# Mutating a helical minibinder against a bacterial DUF374 protein

The starting design is a 67-residue minibinder with three helices, two of which lie against its target, a bacterial DUF374 domain-containing protein.

Target sequence: MKFVVEGSEYQESTWTAGEPVVFITWHGRLLPLLYLYRGRGIVMLVSQHRDGEYLTRLGTKLGYDAVRGSSTRGGFPALRELVRKVRGGRSLAITPDGPQGPREKVKPGALQVARVTGAPVIPVMAGANRAWWVEGWDRFLIPKPFATVRVAIGEPLRIPRDSSLRDLECEAQAIESQLQRLKAQVDS

Starting binder: MSAKEKVKKKIDKLKKKIGGDSKEGKEALKILDEFIDEIEKNSGNEEDLELIIYYLMFIYNYFAYSQ

Predicted complex (target, then binder):
């Protein structure tokens, strides 16, 4: 499998320079990105549901840590732990449409850790020239063996600490648009 | 044992563990069969074996927990 990466300057000026960041991508595009960013000590937010167990096990083998949490039932324990991880120098990976969708919609709550910590949000997208697409809410991408995987990294976004819920909804829509542009880029 | 034979052996073990009773299980079995075909067609790059193994672990865990 060959990776072709575009927009690396956006992570070089932030993440590679030592700043903790929040990587965001769609749940259905996660697999090739998990491989690409392996062994970097990134912390994933993983649901407490059964499907989170498989992701945690795979992520551990690839050098990720996991914070388990529910975004729908007063997710403050998970948020506090994520904030602690970022303030301790760790970067995060979040799929803002997971674990149950709706597909390719950013849940504003996914942005709270970036708001609280000031860490930049970096949208990332992957596509493959030959792939299996698993039917389901997320249309899960599995690149075929020996495929070329294109990766597009978008411009970092910072979310003001004093953002209201309405402000977060606007930021979520902006990030959705950015992710869709990156998706069009890697799918072309 | 060659890298291809190791991958085929792992695929055969996974197919036995994946039941064919569900829609997800049937899809996983189809993908695993196509995986074998892809390895046979594109046998020139053994360096991707670790990546292929990680994908197989994902497929097993994802579909095993979907059942």
């Amino acid at each position: 499998m060959k990776f072709v990466v575009e927009g690396s300057e956006y992570q070089e000026s932030t993440w590679t320079a030592g700043e903790p960041v929040v990587f965001i991508t769609w749940h259905g595009r996660l697999l090739p990105l998990l491989y690409l960013y392996r062994g970097r000590g990134i912390v994933m937010l993983v649901s407490q549901h059964r499907d989170g167990e498989y992701l945690t096990r795979l992520g551990t083998k690839l050098g990720y840590d996991a914070v388990r949490g529910s975004s729908t039932r007063g997710g403050f324990p998970a948020l506090r732990e994520l904030v602690r991880k970022v303030r301790g120098g760790r970067s995060l990976a979040i799929t803002p449409d997971g674990p149950q969708g709706p597909r390719e919609k950013v849940k504003p709550g996914a942005l709270q850790v970036a708001r609280v910590t000031g860490a930049p949000v970096i949208p990332v997208m992957a596509g493959a020239n030959r792939a299996w697409w698993v039917e389901g809410w997320d249309r899960f991408l599995i690149p075929k063996p020996f495929a070329t995987v294109r990766v597009a990294i978008g411009e970092p976004l910072r979310i003001p600490r004093d953002s209201s819920l309405r402000d977060l909804e606007c930021e979520a829509q902006a990030i959705e648009s950015q992710l869709q542009r990156l998706k069009a880029q890697v799918d072309s | 044992m060659s890298a291809k034979e190791k991958v085929k052996k792992k695929i055969d073990k996974l197919k036995k563990k994946i039941g064919g009773d569900s829609k997800e299980g049937k899809e996983a079995l189809k993908i695993l069969d196509e995986f074998i075909d892809e390895i046979e067609k594109n046998s020139g790059n053994e360096e991707d074996l670790e990546l292929i193994i990680y994908y197989l672990m994902f497929i097993y865990n994802y579909f095993a927990y979907s059942q």

The binder's helix 2 runs along the target's Trp132 and Pro145, with binder Glu38 forming a salt bridge to target Arg130. Helix 3 presents a row of aromatic side chains to a largely hydrophobic surface that includes the target's Leu31, Tyr35, Leu58 and Phe140.

All structures and binding changes described here are computational predictions, not experimental observations. Each trial applies several mutations to the incumbent, the best design so far, and is compared with it. Mutations always refer to the binder.

Trial 1. Glu27Ile + Leu51Met + Phe58Trp. In helix 2, Glu27 touches the target's Val134 and hydrogen bonds to the backbone of Glu135. In helix 3, Leu51 rests on target Met1 and Tyr35, and Phe58 sits among target Leu31, Leu58 and Phe140. Predicted affinity decreases, and the starting design stays. The variant cannot be placed reliably on the target. Tryptophan may be too bulky for its pocket, and isoleucine cannot make the glutamate's hydrogen bond, but neither effect is isolated.

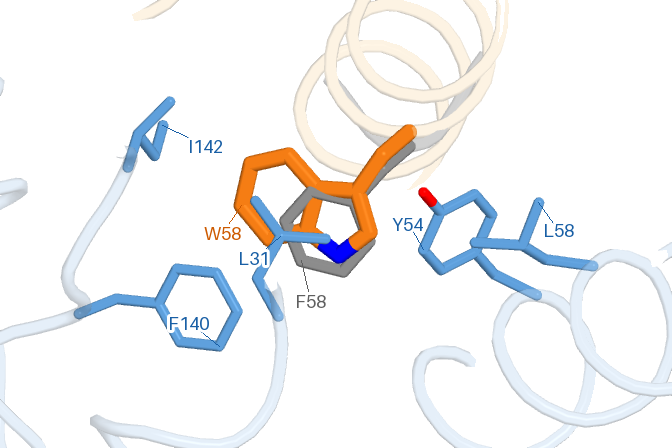
Phe58Trp near target Leu31, Leu58 and Phe140, with the old side chain in gray, the new one in orange and target residues in blue. Dashes in these pictures mark polar contacts in a single prediction; the text counts only contacts that most of the models share.

Trial 2. Glu24Lys + Ile52Phe. Neither Glu24 in helix 2 nor Ile52 in helix 3 keeps up a contact with the target. Predicted affinity increases, and both mutations enter the incumbent. Lys24 remains off the interface, while Phe52 reaches the target's Pro145 and Phe146. A ring covering this hydrophobic loop is the likelier explanation, though the charge reversal could contribute.

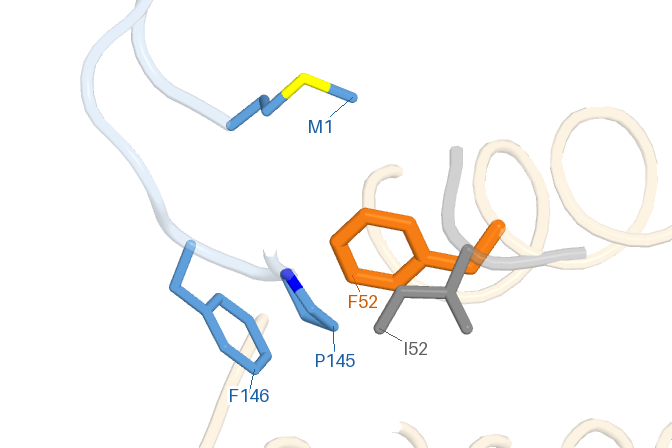
Ile52Phe beside target Met1, Pro145 and Phe146.

Trial 3. Phe58Tyr + Ile59Ala + Tyr65Ala. Along helix 3, Phe58 occupies the pocket of target Leu31, Leu58 and Phe140, Ile59 grazes target Ile142, and Tyr65 leans on target Tyr54. The result is a large decrease in predicted affinity, with no dependable binding geometry. The two alanines remove considerable nonpolar surface, which may loosen the helix. The added hydroxyl at position 58 cannot be judged separately here.

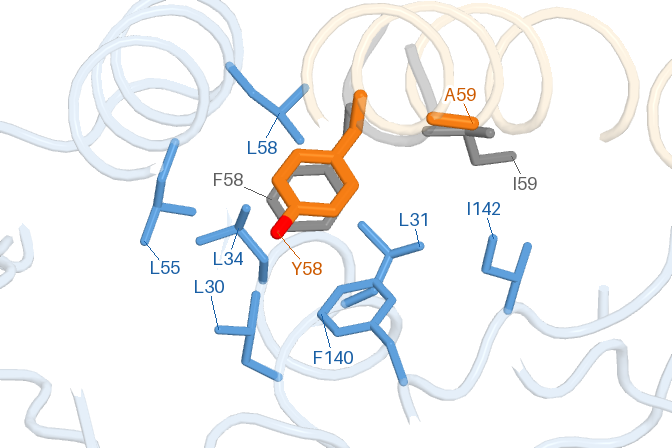
Phe58Tyr and Ile59Ala among target Leu30, Leu31, Leu58, Phe140 and Ile142.

Trial 4. Asp48Met + Tyr54Ala. Asp48, early in helix 3, lightly brushes the target's Met1 and Phe146, while the binder's Tyr54 lies across target Leu58 and Leu62. Predicted affinity decreases sharply, and the model finds no convincing complex. Alanine would leave those leucines uncovered, and losing the aspartate may also matter, since that residue often stabilizes the start of a helix.

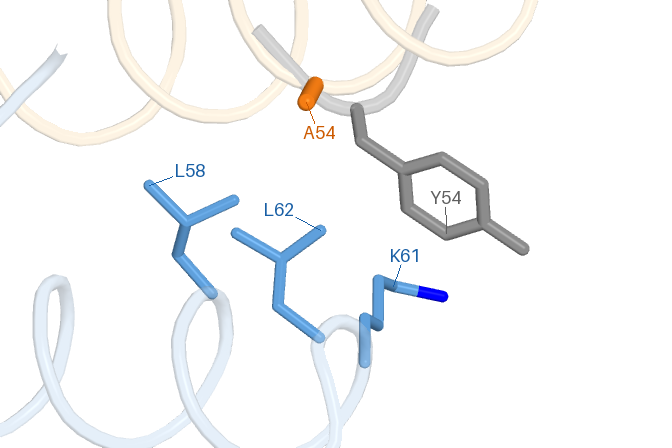
Tyr54Ala facing target Leu58, Lys61 and Leu62.

Trial 5. Glu34Ile + Tyr55Ile + Tyr65Trp. Glu34 lies against the target's Trp132 and hydrogen bonds to it. Tyr55 contacts target Met1, Leu31 and Pro143, and Tyr65 meets target Tyr54. Predicted affinity decreases by a wide margin, and the binder's placement becomes uncertain. The isoleucines give up a hydrogen bond and a broad ring, suggesting that hydrophobicity is no substitute for fit, although the larger tryptophan could share the blame.

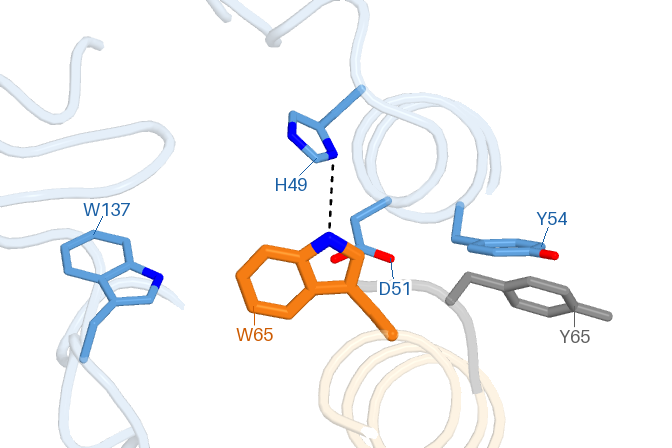
Tyr65Trp near target His49, Asp51, Tyr54 and Trp137.

Trial 6. Lys13Gln + Met57Thr + Asn61Gln. Lys13 is in helix 1, off the interface. In helix 3, Met57 touches target Leu58 and Asn61 touches target Tyr54. Predicted affinity increases greatly, and all three mutations are carried forward. Thr57 and Gln61 keep the same partners, and the binder's unchanged Glu50 picks up target Tyr35. Glutamine suits a helix better than asparagine does, which may help, but the contacts do not explain so large a gain.

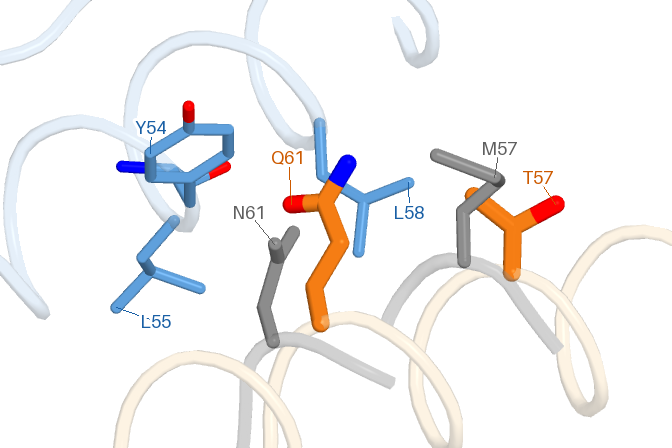
Asn61Gln and Met57Thr alongside target Tyr54, Leu55 and Leu58.

Trial 7. Glu34Asp + Glu38Met + Tyr62Arg. Glu34 hydrogen bonds to target Trp132. Glu38 forms salt bridges with target Arg130 and Lys144 and touches Pro145, while Tyr62, in helix 3, covers target Val134 and Phe140. A steep decrease in predicted affinity follows, leaving no trustworthy model of the complex. Each change has a plausible cost: aspartate has less reach, methionine cannot form salt bridges, and arginine brings charge to a nonpolar patch.

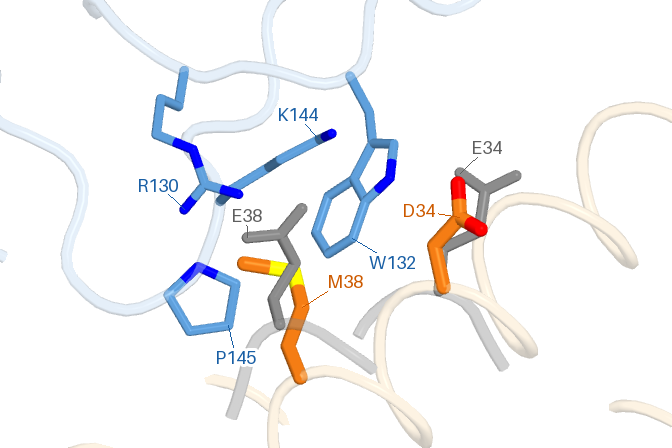
Glu38Met and Glu34Asp opposite target Arg130, Trp132, Lys144 and Pro145.

Trial 8. Glu38Gln + Ile39Tyr + Phe58Leu. Glu38 pairs with the target's Arg130 and Lys144, its neighbor Ile39 rests against target Pro145 and Phe146, and Phe58 sits by target Leu31, Leu58 and Phe140. Predicted affinity decreases strongly, and how the variant would sit is unclear. Glutamine keeps the shape of glutamate without its charge, so lost attraction is one candidate. Crowding by Tyr39 and underfilling by Leu58 are others.

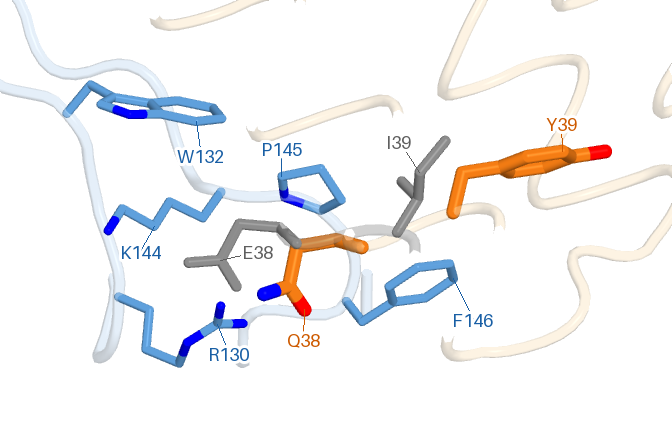
Glu38Gln and Ile39Tyr near target Arg130, Lys144, Pro145 and Phe146.

Trial 9. Glu27Met + Asp48Arg + Gln67Asn. Glu27 only skims target Val134 and Glu135, Asp48 hydrogen bonds to the backbone of target Met1, and the terminal Gln67 grazes target Arg50. Predicted affinity decreases substantially. Met27 and Asn67 stay marginal, and Arg48 touches Met1 without the hydrogen bond. Elsewhere, binder Tyr54 loses a hydrogen bond to the backbone of target Leu31, while binder Ile39 and Glu50 part from target Phe146 and Tyr35, respectively. These peripheral changes seem to disturb the seating of the whole binder.

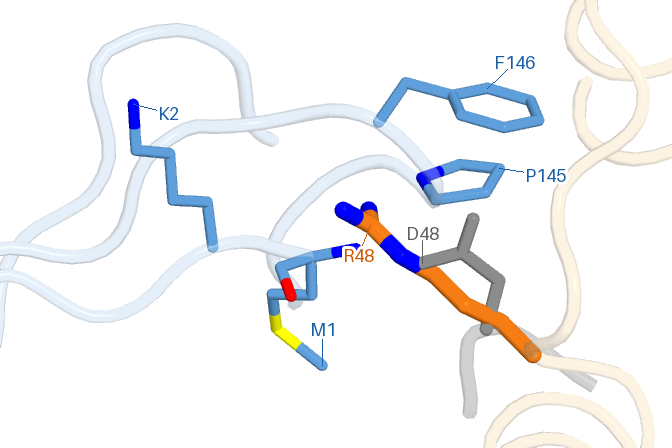
Asp48Arg beside target Met1, Lys2, Pro145 and Phe146.

Trial 10. Asn42Tyr + Gly44Ile + Phe58Tyr. In the loop between helices 2 and 3, Asn42 touches the target's Phe146 and Gly44 hardly reaches it. Phe58 still contacts target Leu31, Leu58 and Phe140. Predicted affinity increases, making this the incumbent. Tyr42 and Ile44 both lie against Phe146, and Tyr58 adds target Leu30 to its partners. Binder Tyr62 gains a hydrogen bond to target Asp138, although binder Ile39 lets go of Phe146 and Asp48 loses its bond to target Met1. Better hydrophobic coverage probably outweighs those losses. Tyrosine is evidently acceptable at position 58 here, which casts suspicion on the alanines of trial 3.

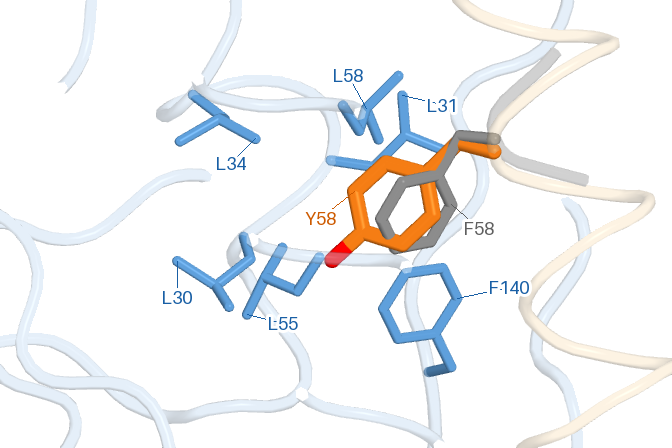
Phe58Tyr among target Leu30, Leu31, Leu34, Leu58 and Phe140.

Trial 11. Tyr54Ala + Tyr55Phe. The binder's Tyr54 touches target Leu31, Tyr35, Leu58 and Leu62 and hydrogen bonds to the Leu31 backbone. Tyr55 touches target Met1, Leu31 and Pro143 and bonds to the Pro143 backbone. Predicted affinity decreases. Ala54 retains only Tyr35, while Phe55 keeps its neighbors and adds Tyr35 but has no hydroxyl to offer. A new hydrogen bond from binder Tyr65 to target Arg57 apparently cannot make up for the missing ring and backbone bonds.

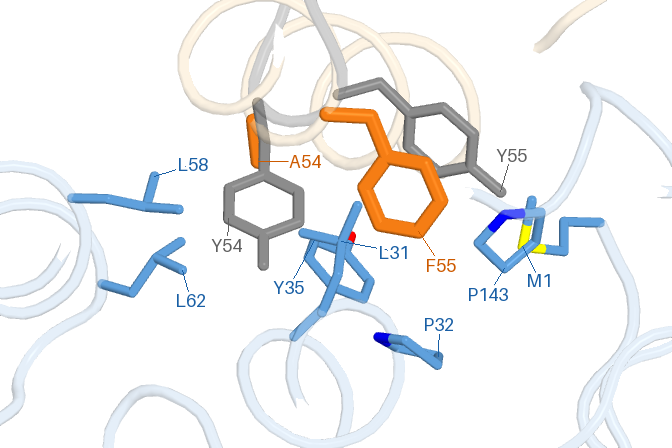
Tyr55Phe and Tyr54Ala with target Met1, Leu31, Tyr35, Leu58, Leu62 and Pro143.

Trial 12. Asp48Met + Tyr62Arg. Asp48 has only a glancing contact with target Phe146. Tyr62 covers target Val134 and Phe140 and hydrogen bonds to Asp138. Predicted affinity shows a large decrease, even though Met48 settles against Phe146 and Arg62 makes a salt bridge to Asp138. The arginine keeps Phe140 but leaves Val134. Binder Glu38 also slips from target Trp132 and Lys144, and Tyr58 from target Leu30. A salt bridge may be poor compensation for a ring that combines nonpolar contact with a hydrogen bond, though Met48 could also be responsible.

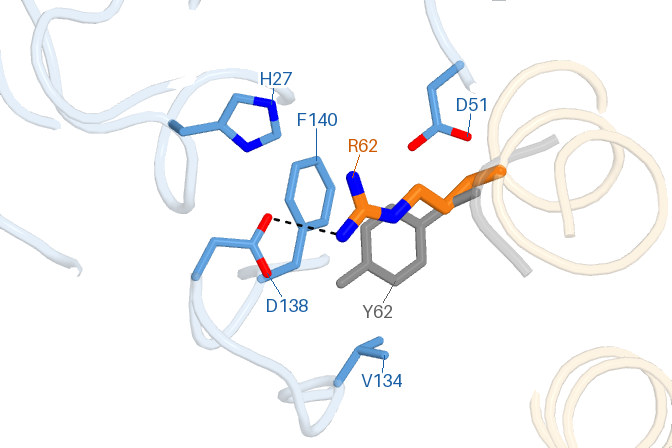
Tyr62Arg near target Val134, Asp138 and Phe140.

Trial 13. Asp48Met + Tyr62Arg + Tyr65Ala. Asp48 brushes target Phe146, Tyr62 spans target Val134, Asp138 and Phe140, and Tyr65 both touches and hydrogen bonds to the target's Tyr54. Again, predicted affinity decreases heavily. Met48 and Arg62 behave as in trial 12, and Ala65 makes no lasting contact. The binder's Tyr54 gains target Lys61 but loses its hold on target Leu31, suggesting that helix 3 shifts. Since the other two mutations are already costly together, the alanine's share is unclear.

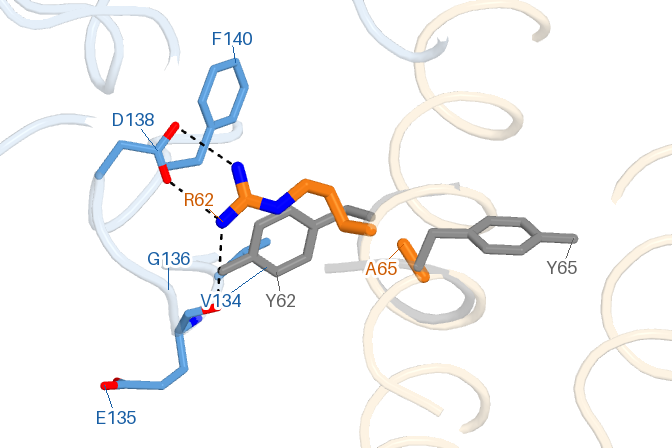
Tyr62Arg and Tyr65Ala with target Val134, Glu135, Asp138 and Phe140, the old binder superimposed on the new pose.

Trial 14. Glu27Asn + Glu34Asp + Ile59Ala. Glu27 sits at the fringe of target Trp133, Val134 and Glu135. Glu34 hydrogen bonds to target Trp132, and Ile59 rests on target Ile142. Predicted affinity decreases markedly. Asn27 and Ala59 fall out of contact, although binder Phe63 takes up Ile142. Asp34 still touches Trp132 but loses the hydrogen bond, and binder Glu38 and Tyr58 shed contacts too. All three replacements are shorter, so insufficient reach is a reasonable inference.

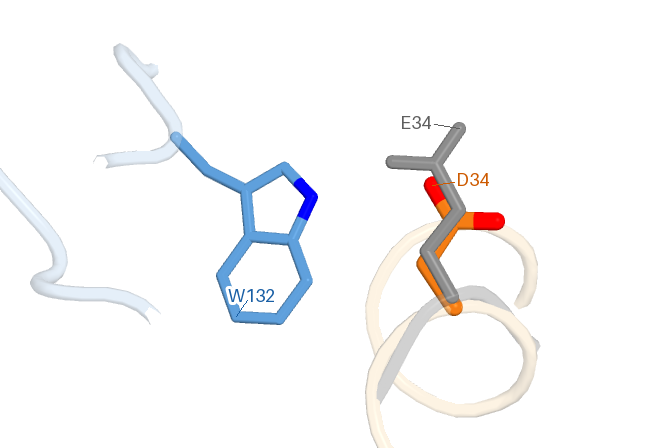
Glu34Asp next to target Trp132.

Trial 15. Glu27Arg + Ile31Arg + Phe63Arg. Glu27 lies loosely by target residues 133 to 135, the binder's Ile31 contacts target Trp132, and Phe63 contacts target Val134. The decrease in predicted affinity is large, and no reliable bound arrangement emerges. The target's acidic Glu135 and Asp138 are nearby, but two of the arginines replace hydrophobic residues facing its strands, where burying a charge is probably expensive.

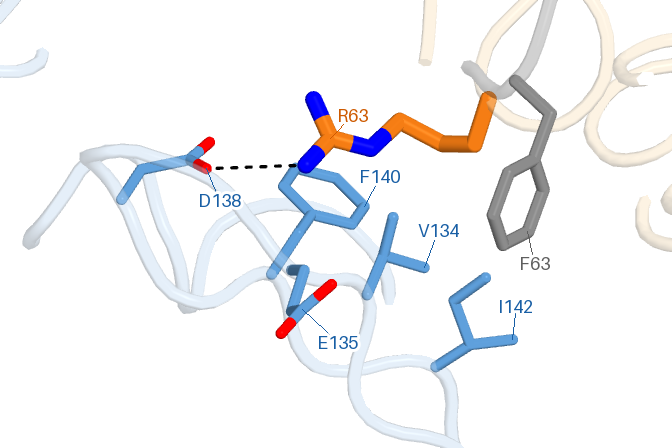
Phe63Arg near target Val134, Glu135, Asp138, Phe140 and Ile142.

Trial 16. Ile39Val + Asp48Ser + Tyr62Asp. Ile39 touches target Pro145, Asp48 grazes target Phe146, and Tyr62 lies on target Val134 and Phe140 while bonding to Asp138. Predicted affinity decreases steeply, and the model cannot settle on a docking. Aspartate at position 62 would remove the ring and set a negative charge beside target Asp138. That is a plausible cause, though the other mutations may add to it.

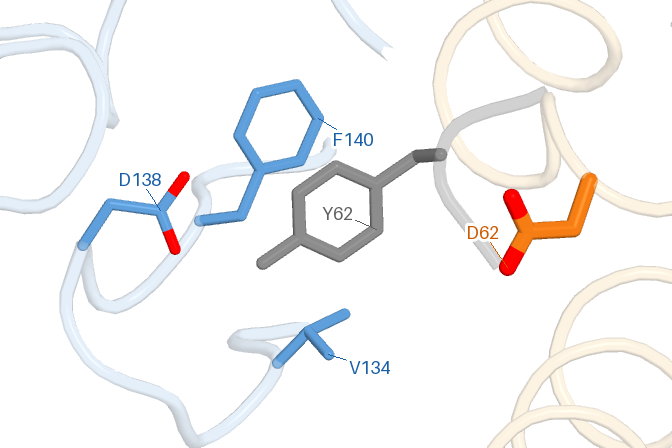
Tyr62Asp with target Val134, Asp138 and Phe140, the variant superimposed on the incumbent's pose.

The best design overall is the one from trial 10, carrying Lys13Gln + Glu24Lys + Asn42Tyr + Gly44Ile + Ile52Phe + Met57Thr + Phe58Tyr + Asn61Gln. Its interface is modelled with confidence, and its predicted affinity is far above that of the starting design.

Final binder: MSAKEKVKKKIDQLKKKIGGDSKKGKEALKILDEFIDEIEKYSINEEDLELFIYYLTYIYQYFAYSQ

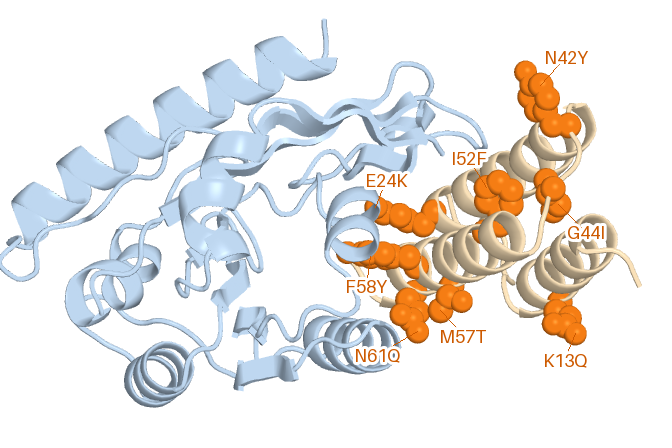
The whole final complex, with the target in pale blue, the binder in pale orange and side chains that differ from the start as orange spheres.

What does this target want from a binder? Because mutations came in groups, the advice for each position is an inference. The predictions favor an aromatic face on helix 3, with tyrosines at binder positions 54, 55, 58, 62 and 65. These cover nonpolar surface, and those at 54, 55, 62 and 65 also hydrogen bond to the target's Leu31 backbone, Pro143 backbone, Asp138 and Tyr54, respectively. Binder Ile59 and Phe63 extend the hydrophobic face, with Thr57 and Gln61 alongside.

Around the target's Pro145 and Phe146, the predictions favor substantial hydrophobic side chains, here binder Ile39, Tyr42, Ile44 and Phe52. On helix 2, they favor nonpolar residues at 31 and 35 against target Trp132, a glutamate at 34 long enough to hydrogen bond to it, and a negative charge at 38 facing target Arg130.

They argue against trimming interface residues to alanine, putting charges in place of binder Ile31, Tyr62 or Phe63, and assuming that lightly engaged residues are free to change. Every variant that replaces binder Glu27 or Asp48 has lower predicted affinity, though neither is ever changed alone.